Questions and Answers on a Minibinder for a Cyclic Nucleotide-Binding Domain Protein

The target is a cyclic nucleotide-binding domain-containing protein from Nocardioidaceae.

Target sequence: MRRDRFAPDPETIARLKELSGLNDNDVQKVAELGRLVHLPDSWSLILETTPADAAYYILEGEVSVRRGGEEVATLGPGTFIGEAAIMNHSIRSAAVVTKTEVTALNFTPESGRELVAAVPSIGEAIAEADAERTADNAGE

Starting minibinder, the first baseline: SRLQALRAALAEIKAGVRQATGSDFVKMKSDFIDAMQDPSVSKEDKKKIRKVHKNTIAVLEESRKLNQ

Structure prediction before any mutation:
């Protein structure tokens, strides 16, 4: 009889499936590649104009996206933060600070690229978000 | 301890011994996140680490402005 020894937390699996709409196999891959982190409010996740080093998929809570000291957006569960680390953008154009306590899946550039390769639909969602944010930076 | 290591790193930045380069910041950011996930770190120490984190961010931001 086979037994899984290190399965992701069932609540994380359920929440991820609810937010992402992924099938069970893909949800499992996302949960295995990501690192579950719990962070307090007012925590700086990303500083403006710093090298891209991490991405996060928000499971619970909200974050403030700030540019030049001004809040330009809030993002909540089901969104990726720091997609530049995965999309090979070298410079972060905005700071990201938690507004509430946040539970998220944390990815390095390496594990984020593995995620995109393993779960193409997540890669499509990341690319859509990146294109929207990159267009904002182009100075239209 | 994690708290002691983080305080020492902040002190090095304040003293000008450690530069606020991208790689140094990436490592400190990771160390802060690791400390907040560590169940062996007390709730009291996590409160102190959160304060050290906020101060470190402020120092790094000010250092970047001065080096422009």
């Amino acid at each position: 009889m086979r037994r899984d020894r290190f399965a992701p937390d069932p609540e994380t699996i359920a929440r991820l499936k609810e937010l992402s709409g992924l099938n069970d196999n893909d949800v499992q891959k996302v949960a295995e590649l990501g690192r579950l982190v719990h962070l307090p409010d007012s925590w700086s996740l990303i500083l403006e104009t710093t090298p891209a080093d991490a991405a996060y998929y928000i499971l619970e809570g909200e974050v403030s996206v700030r540019r030049g000291g001004e809040e330009v957006a809030t993002l909540g569960p089901g969104t990726f933060i720091g997609e530049a680390a995965i999309m090979n953008h070298s410079i972060r154009s905005a700071a990201v600070v938690t507004k509430t306590e946040v539970t998220a899946l944390n990815f390095t550039p390496e594990s984020g690229r593995e995620l995109v390769a393993a779960v193409p639909s997540i890669g499509e969602a990341i690319a859509e978000a990146d294109a929207e944010r990159t267009a904002d930076n182009a100075g239209e | 301890s994690r708290l002691q290591a983080l305080r020492a790193a902040l002190a090095e930045i304040k003293a000008g011994v450690r530069q606020a380069t991208g790689s140094d910041f990436v490592k400190m950011k990771s160390d802060f996140i690791d400390a907040m996930q560590d169940p062996s770190v007390s709730k009291e120490d996590k409160k102190k680490i959160r304060k050290v984190h906020k101060n470190t961010i402020a120092v790094l931001e000010e250092s970047r402005k001065l080096n422009q």

Every structure and every verdict on binding below comes from computer prediction; nothing here has been measured in a laboratory.

1. Q: Should p.Lys29Arg, p.Met36Val and p.Ile57Tyr go into the affinity-maturation round together?
A: No; the trio is predicted to undermine binding, and the baseline stays. Lys29, on the binder's second helix, forms a salt bridge with the target's Asp53 and a hydrogen bond to the backbone of its Leu45. Arg29 keeps both. Val36 still touches the target's Pro40 and Trp43, as Met36 does. On the third helix, Ile57 rests against the target's Ser44 and Leu47; Tyr57 keeps Leu47, loses Ser44 and gains a hydrogen bond to Asp53. Binder Arg64 also loses its hydrogen bond to Thr49. So much survives that the contacts don't clearly explain the decline, and no single substitution can be blamed.

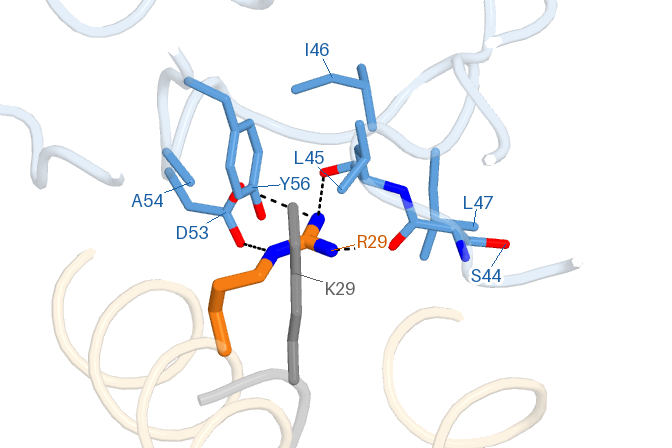
Close-up of p.Lys29Arg, with the old side chain in gray, the new one in orange and target residues including Leu45, Asp53 and Ala54 in blue. Dashes in these pictures mark polar contacts in a single prediction; the discussion ignores those that don't recur across predictions.

2. Q: I'd be very thankful if you could tell me whether the p.Arg50Tyr variant loses or gains affinity relative to the baseline.
A: It is predicted to lose affinity, and by a large margin, so the baseline stays. Arg50, on the third helix, lies against the target's Pro40 and Trp43, hydrogen-bonds to the backbone of Asp41 and forms a salt bridge with that same aspartate. Tyr50 keeps everything except the salt bridge. This substitution stands alone, so the drop belongs to it. The likely reason is charge: tyrosine has no positive charge to offer Asp41.

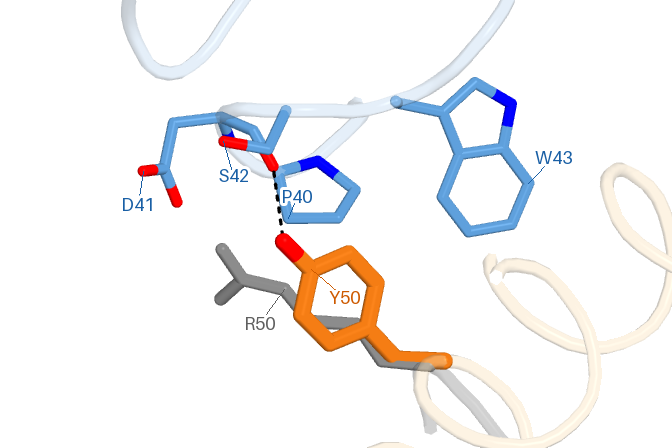
Close-up of p.Arg50Tyr beside the target's Pro40, Asp41, Ser42 and Trp43.

3. Q: Does the variant with p.Phe32Trp, p.Met36Trp and p.Arg64Tyr lose affinity for the target?
A: Yes, a large loss is predicted, and the baseline stays. Phe32 and Met36 both sit on the second helix against the target's Trp43, and Met36 also reaches Pro40. Trp32 keeps its contact, while Trp36 adds Leu39 and a hydrogen bond to the backbone of His38. Near the end of the third helix, Arg64 gives up a hydrogen bond to Thr49, and Tyr64 merely rests against that residue. On a count of contacts this looks healthy, so the contacts don't explain the result. Two bulky tryptophans may strain the packing, but that is only an inference.

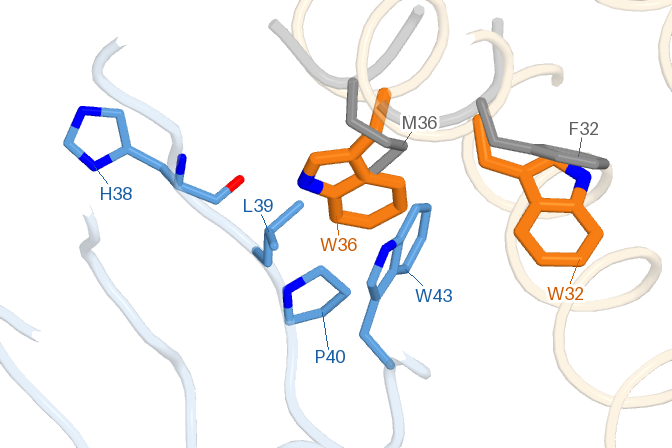
Close-up of p.Met36Trp and p.Phe32Trp around the target's His38, Leu39, Pro40 and Trp43.

4. Q: Should p.Ser23Asp, p.Asp24Gln and p.Arg64Lys go into the affinity-maturation round?
A: Optional; predicted binding is essentially unchanged, and the baseline stays. Residues 23 and 24, at the start of the second helix, have no steady contact with the target before or after. Lys64 keeps the hydrogen bond that Arg64 makes to the target's Thr49 and adds one to the backbone of Glu48. The likely reason for the quiet result is that lysine and arginine are both long and positively charged, so one can stand in for the other here.

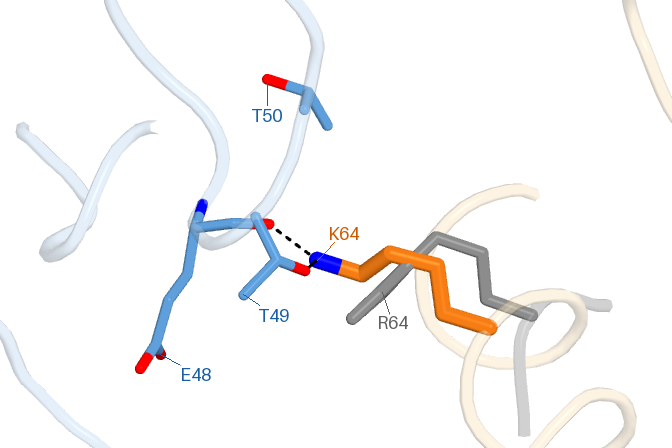
Close-up of p.Arg64Lys near the target's Glu48, Thr49 and Thr50.

5. Q: I'd be very thankful if you could tell me whether the variant with p.Val26Asp, p.Phe32Lys and p.Ile57Phe loses or gains affinity relative to the baseline.
A: It is predicted to lose affinity heavily, and the baseline stays. In the baseline, Val26 touches the target's Asp53, Phe32 lies on Trp43, and Ile57 covers Ser44 and Leu47. For the variant, the prediction settles on no reliable docked arrangement, so there are no new contacts to read. One plausible contributor is charge, since Asp26 would place a negative group near the target's negative Asp53. The three substitutions arrive together, however, and their shares can't be separated.

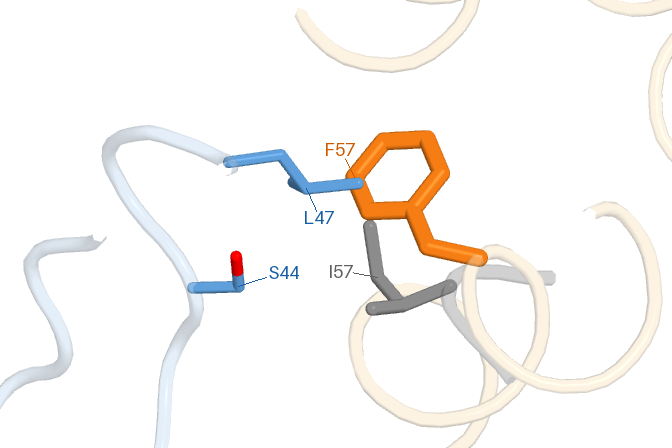
Close-up of p.Ile57Phe near the target's Ser44 and Leu47, with the variant laid onto the earlier design's pose.

6. Q: Does the variant with p.Phe32Tyr, p.Ile33Pro and p.Arg50His lose affinity for the target?
A: Yes, it is predicted to lose a great deal, and the baseline stays. Phe32 gives up its place on the target's Trp43, and Arg50 its salt bridge with Asp41. Ile33, in the middle of the second helix, makes only glancing contact with a group of target residues that includes Val37 and Tyr56. Again no trustworthy pose emerges. Proline fits poorly inside a helix, so Pro33 may well disturb the surface that carries its neighbors, though the trio doesn't isolate it.

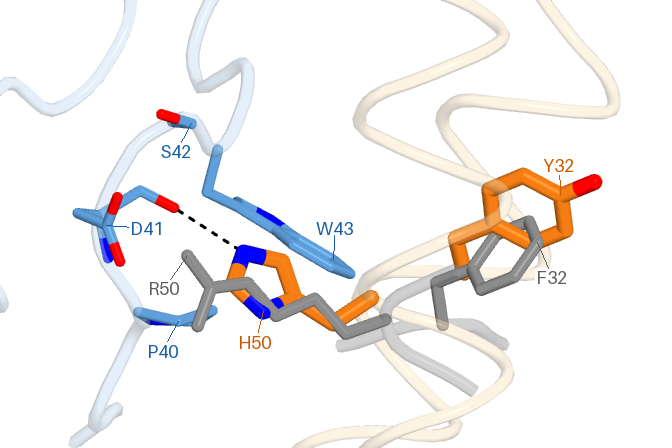
Close-up of p.Arg50His and p.Phe32Tyr around the target's Pro40, Asp41, Ser42 and Trp43.

7. Q: Should p.Ile33Gly and p.His53Tyr go into the affinity-maturation round?
A: No; the pair is predicted to undermine binding severely, and the baseline stays. Ile33 offers the target light contact at best, while His53, on the third helix, lies against Trp43 and Ser44. The variant yields no dependable pose. Glycine has no side chain and tends to loosen helices, which may explain part of the collapse. The exchange of His53 for a larger aromatic could matter just as much.

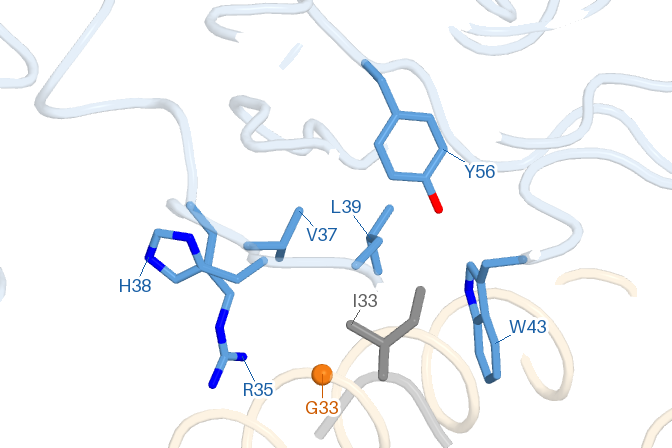
Close-up of p.Ile33Gly near target residues including Val37, Leu39, Trp43 and Tyr56.

8. Q: I'd be very thankful if you could tell me whether the variant with p.Gly22Ala and p.Gln37Asn loses or gains affinity relative to the baseline.
A: Neither loss nor gain is predicted, and the baseline stays. Residue 22 has no steady contact with the target in either form. Gln37, on the second helix, touches the target's Val37 and hydrogen-bonds to the backbone of His38. Asn37 preserves both and also touches the His38 side of that strand. The probable reason is that asparagine, though shorter, carries the same kind of neutral, polar group.

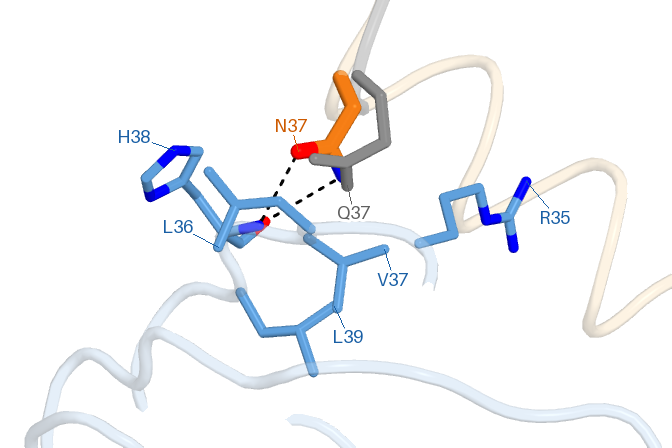
Close-up of p.Gln37Asn along the target strand, with Val37 and His38 among the residues drawn.

9. Q: Does the variant with p.Lys29Ile, p.Phe32Leu and p.His53Val lose affinity for the target?
A: Yes, a large loss is predicted, and the baseline stays. Three contact residues change at once: Lys29 with its salt bridge to the target's Asp53, Phe32 on Trp43, and His53 on Trp43 and Ser44. No reliable pose is found for the result. Isoleucine is uncharged and cannot replace the salt bridge, which is a likely part of the trouble. The two losses of an aromatic ring facing Trp43 may contribute too.

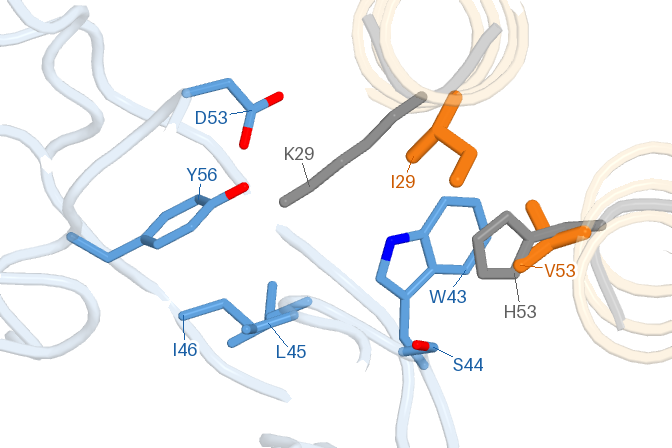
Close-up of p.Lys29Ile and p.His53Val near target residues including Trp43, Leu45 and Asp53, with the variant laid onto the earlier design's pose.

10. Q: Should p.Gln37Arg go into the affinity-maturation round?
A: No; this single substitution is predicted to undermine binding badly, and the baseline stays. Gln37 touches the target's Val37 and hydrogen-bonds to the backbone of His38. With Arg37 the prediction no longer gives a dependable pose, so what replaces those contacts is unknown. Arginine is longer than glutamine and positively charged, and a likely reading is that this spot has no good place for the extra bulk or charge.

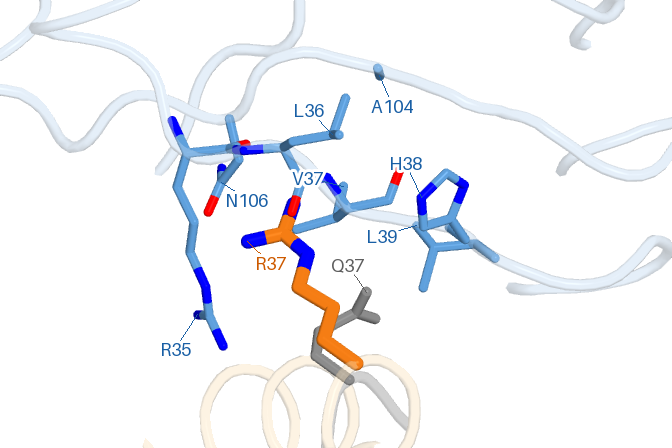
Close-up of p.Gln37Arg near target residues including Arg35, Val37 and His38, with the variant laid onto the earlier design's pose.

11. Q: I'd be very thankful if you could tell me whether the variant with p.Gln19Lys and p.Gln37Asn loses or gains affinity relative to the baseline.
A: Neither; predicted affinity holds about level, and the baseline stays. Residue 19, on the first helix, has no steady contact with the target as glutamine or as lysine. Asn37 again keeps the hydrogen bond to the backbone of the target's His38 and the contact with Val37. Elsewhere, Ile33 picks up Leu39 while Arg64 loses its hydrogen bond to Thr49. Asparagine's polar group seems to be enough at position 37, as in step 8.

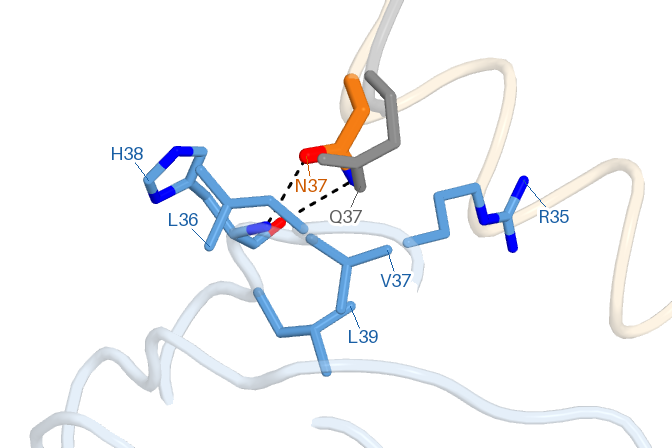
Close-up of p.Gln37Asn, in the variant that also carries p.Gln19Lys, with the target's Val37, His38 and Leu39 among the residues drawn.

12. Q: Does the variant with p.Val26Asn and p.Arg50Thr lose affinity for the target?
A: Yes, a loss is predicted, and the baseline stays. Asn26 still touches the target's Asp53, as Val26 does. Position 50 changes far more: Thr50 keeps only Trp43, giving up Pro40, the hydrogen bond to the backbone of Asp41 and the salt bridge with Asp41. Threonine is short and uncharged, so the loss at Asp41 is the likelier cause, though the pair is not separated.

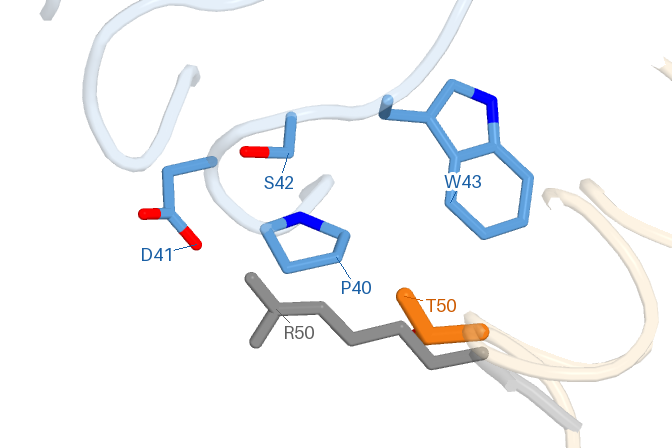
Close-up of p.Arg50Thr beside the target's Pro40, Asp41, Ser42 and Trp43.

13. Q: Should p.Gln37Met go into the affinity-maturation round?
A: No; it is predicted to undermine binding, and the baseline stays. Met37 still covers the target's Val37 and touches His38, but the hydrogen bond to the backbone of His38 is gone. Binder Arg64 also loses its hydrogen bond to Thr49, yet the same loss accompanies an unchanged result in step 11. The likelier reason is therefore polarity: methionine matches glutamine roughly in length but cannot replace its hydrogen bond.

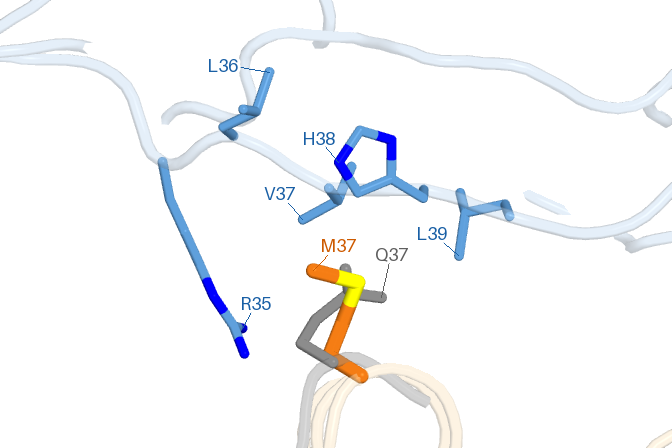
Close-up of p.Gln37Met along the target strand, with Val37 and His38 among the residues drawn.

14. Q: I'd be very thankful if you could tell me whether the variant with p.Ile33Gln and p.Thr56Phe loses or gains affinity relative to the baseline.
A: It is predicted to gain affinity, and both substitutions are carried forward in a new baseline. Where Ile33 only grazes the target, Gln33 rests on Val37 and Tyr56 and hydrogen-bonds to Tyr56 and Asn106. On the third helix, Thr56 has no steady contact, while Phe56 reaches the target's Leu47. Binder Phe25 lets go of Leu47 in exchange. A polar side chain among polar partners, plus a new hydrophobic contact, plausibly accounts for the gain, but the two are not tested apart.

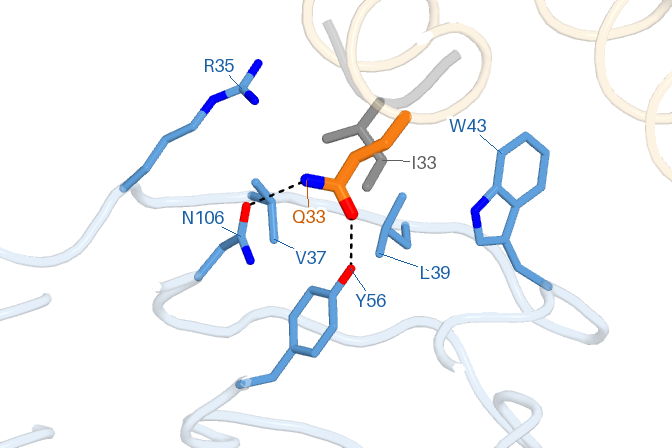
Close-up of p.Ile33Gln near target residues including Val37, Tyr56 and Asn106.

15. Q: Does the p.Leu60Phe variant, built on that new baseline, lose affinity for the target?
A: No, it is predicted to gain affinity, and Phe60 joins Gln33 and Phe56 in the baseline. Leu60, on the third helix, touches the target's Leu47. Phe60 keeps that contact and extends to Thr50, while binder Lys29 also settles against Leu45. The substitution is tested alone, so the gain is its own. The likely reason is size, as the larger hydrophobic side chain covers more of the target's loop.

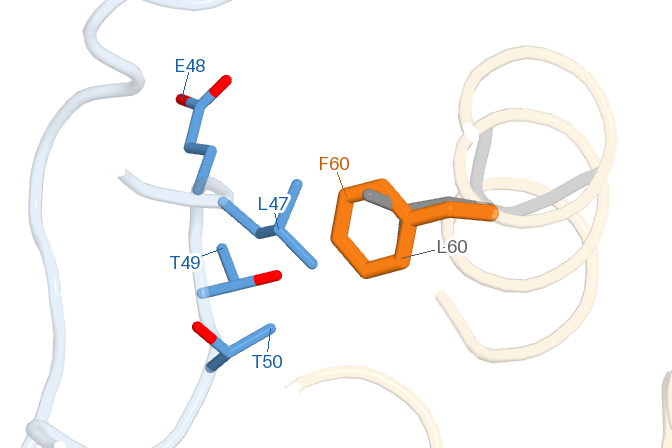
Close-up of p.Leu60Phe near the target's Leu47, Glu48, Thr49 and Thr50.

16. Q: Should p.Gly16Asn, p.Ser30Arg and p.Arg50Lys go into the affinity-maturation round?
A: Yes; together they are predicted to boost binding, and all three are carried forward. Residue 16, on the first helix, has no steady contact in either form. Ser30 has none either, but Arg30 forms a salt bridge with the target's Asp53. Lys50 keeps Arg50's salt bridge with Asp41, its hydrogen bond to that residue's backbone and its contact with Pro40, and adds Trp43. The added positive charge beside Asp53 is a likely contributor, though the trio leaves the credit shared.

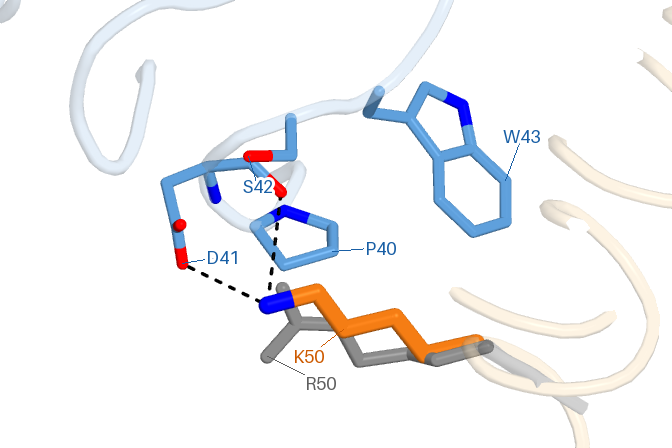
Close-up of p.Arg50Lys beside the target's Pro40, Asp41, Ser42 and Trp43.

The last baseline is the best design overall. It carries p.Gly16Asn, p.Ser30Arg, p.Ile33Gln, p.Arg50Lys, p.Thr56Phe and p.Leu60Phe, and is predicted to bind far better than the starting design.

Final sequence: SRLQALRAALAEIKANVRQATGSDFVKMKRDFQDAMQDPSVSKEDKKKIKKVHKNFIAVFEESRKLNQ

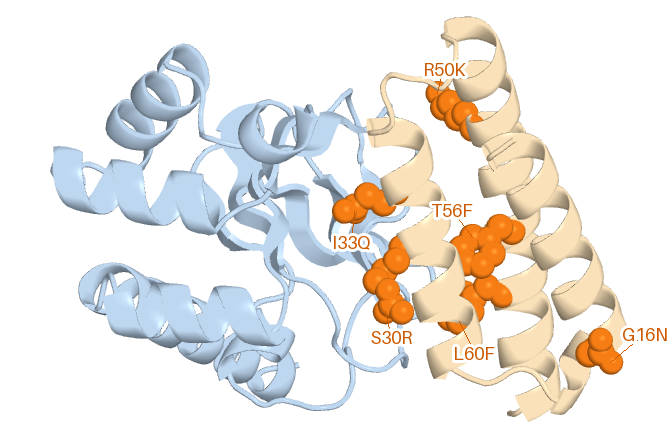
The whole final complex, with the target in pale blue, the binder in pale orange and the side chains that differ from the start as orange spheres.

Q: What, then, does this target want from a binder?
A: The predictions favor a second and third helix that meet the target's strand and loop from Arg35 to Asp53 with charge, polarity and hydrophobic bulk, each in its place. Position 50 wants a long, positively charged side chain for Asp41: lysine and arginine serve, tyrosine alone fails, and threonine and histidine appear only in losing combinations. Position 37 wants a neutral, polar side chain that can reach the backbone of His38. Glutamine and asparagine suit it; methionine and, more severely, arginine do not.

Near Asp53, positive charge is favored, from Lys29 and probably Arg30. Position 60 prefers phenylalanine to leucine over Leu47 and Thr50, and Phe56 probably helps beside it. Gln33 appears to suit Tyr56 and Asn106, whereas glycine and proline there occur only in variants that fail badly.

Around Trp43, keeping Phe32, Met36 and His53 is the cautious choice, as is keeping Ile57 by Ser44. Every replacement tried at these four sits in a losing combination, so none is condemned on its own. Position 64 accepts arginine or lysine. The tested changes at positions 19, 22, 23 and 24, which don't touch the target, leave predicted binding about level.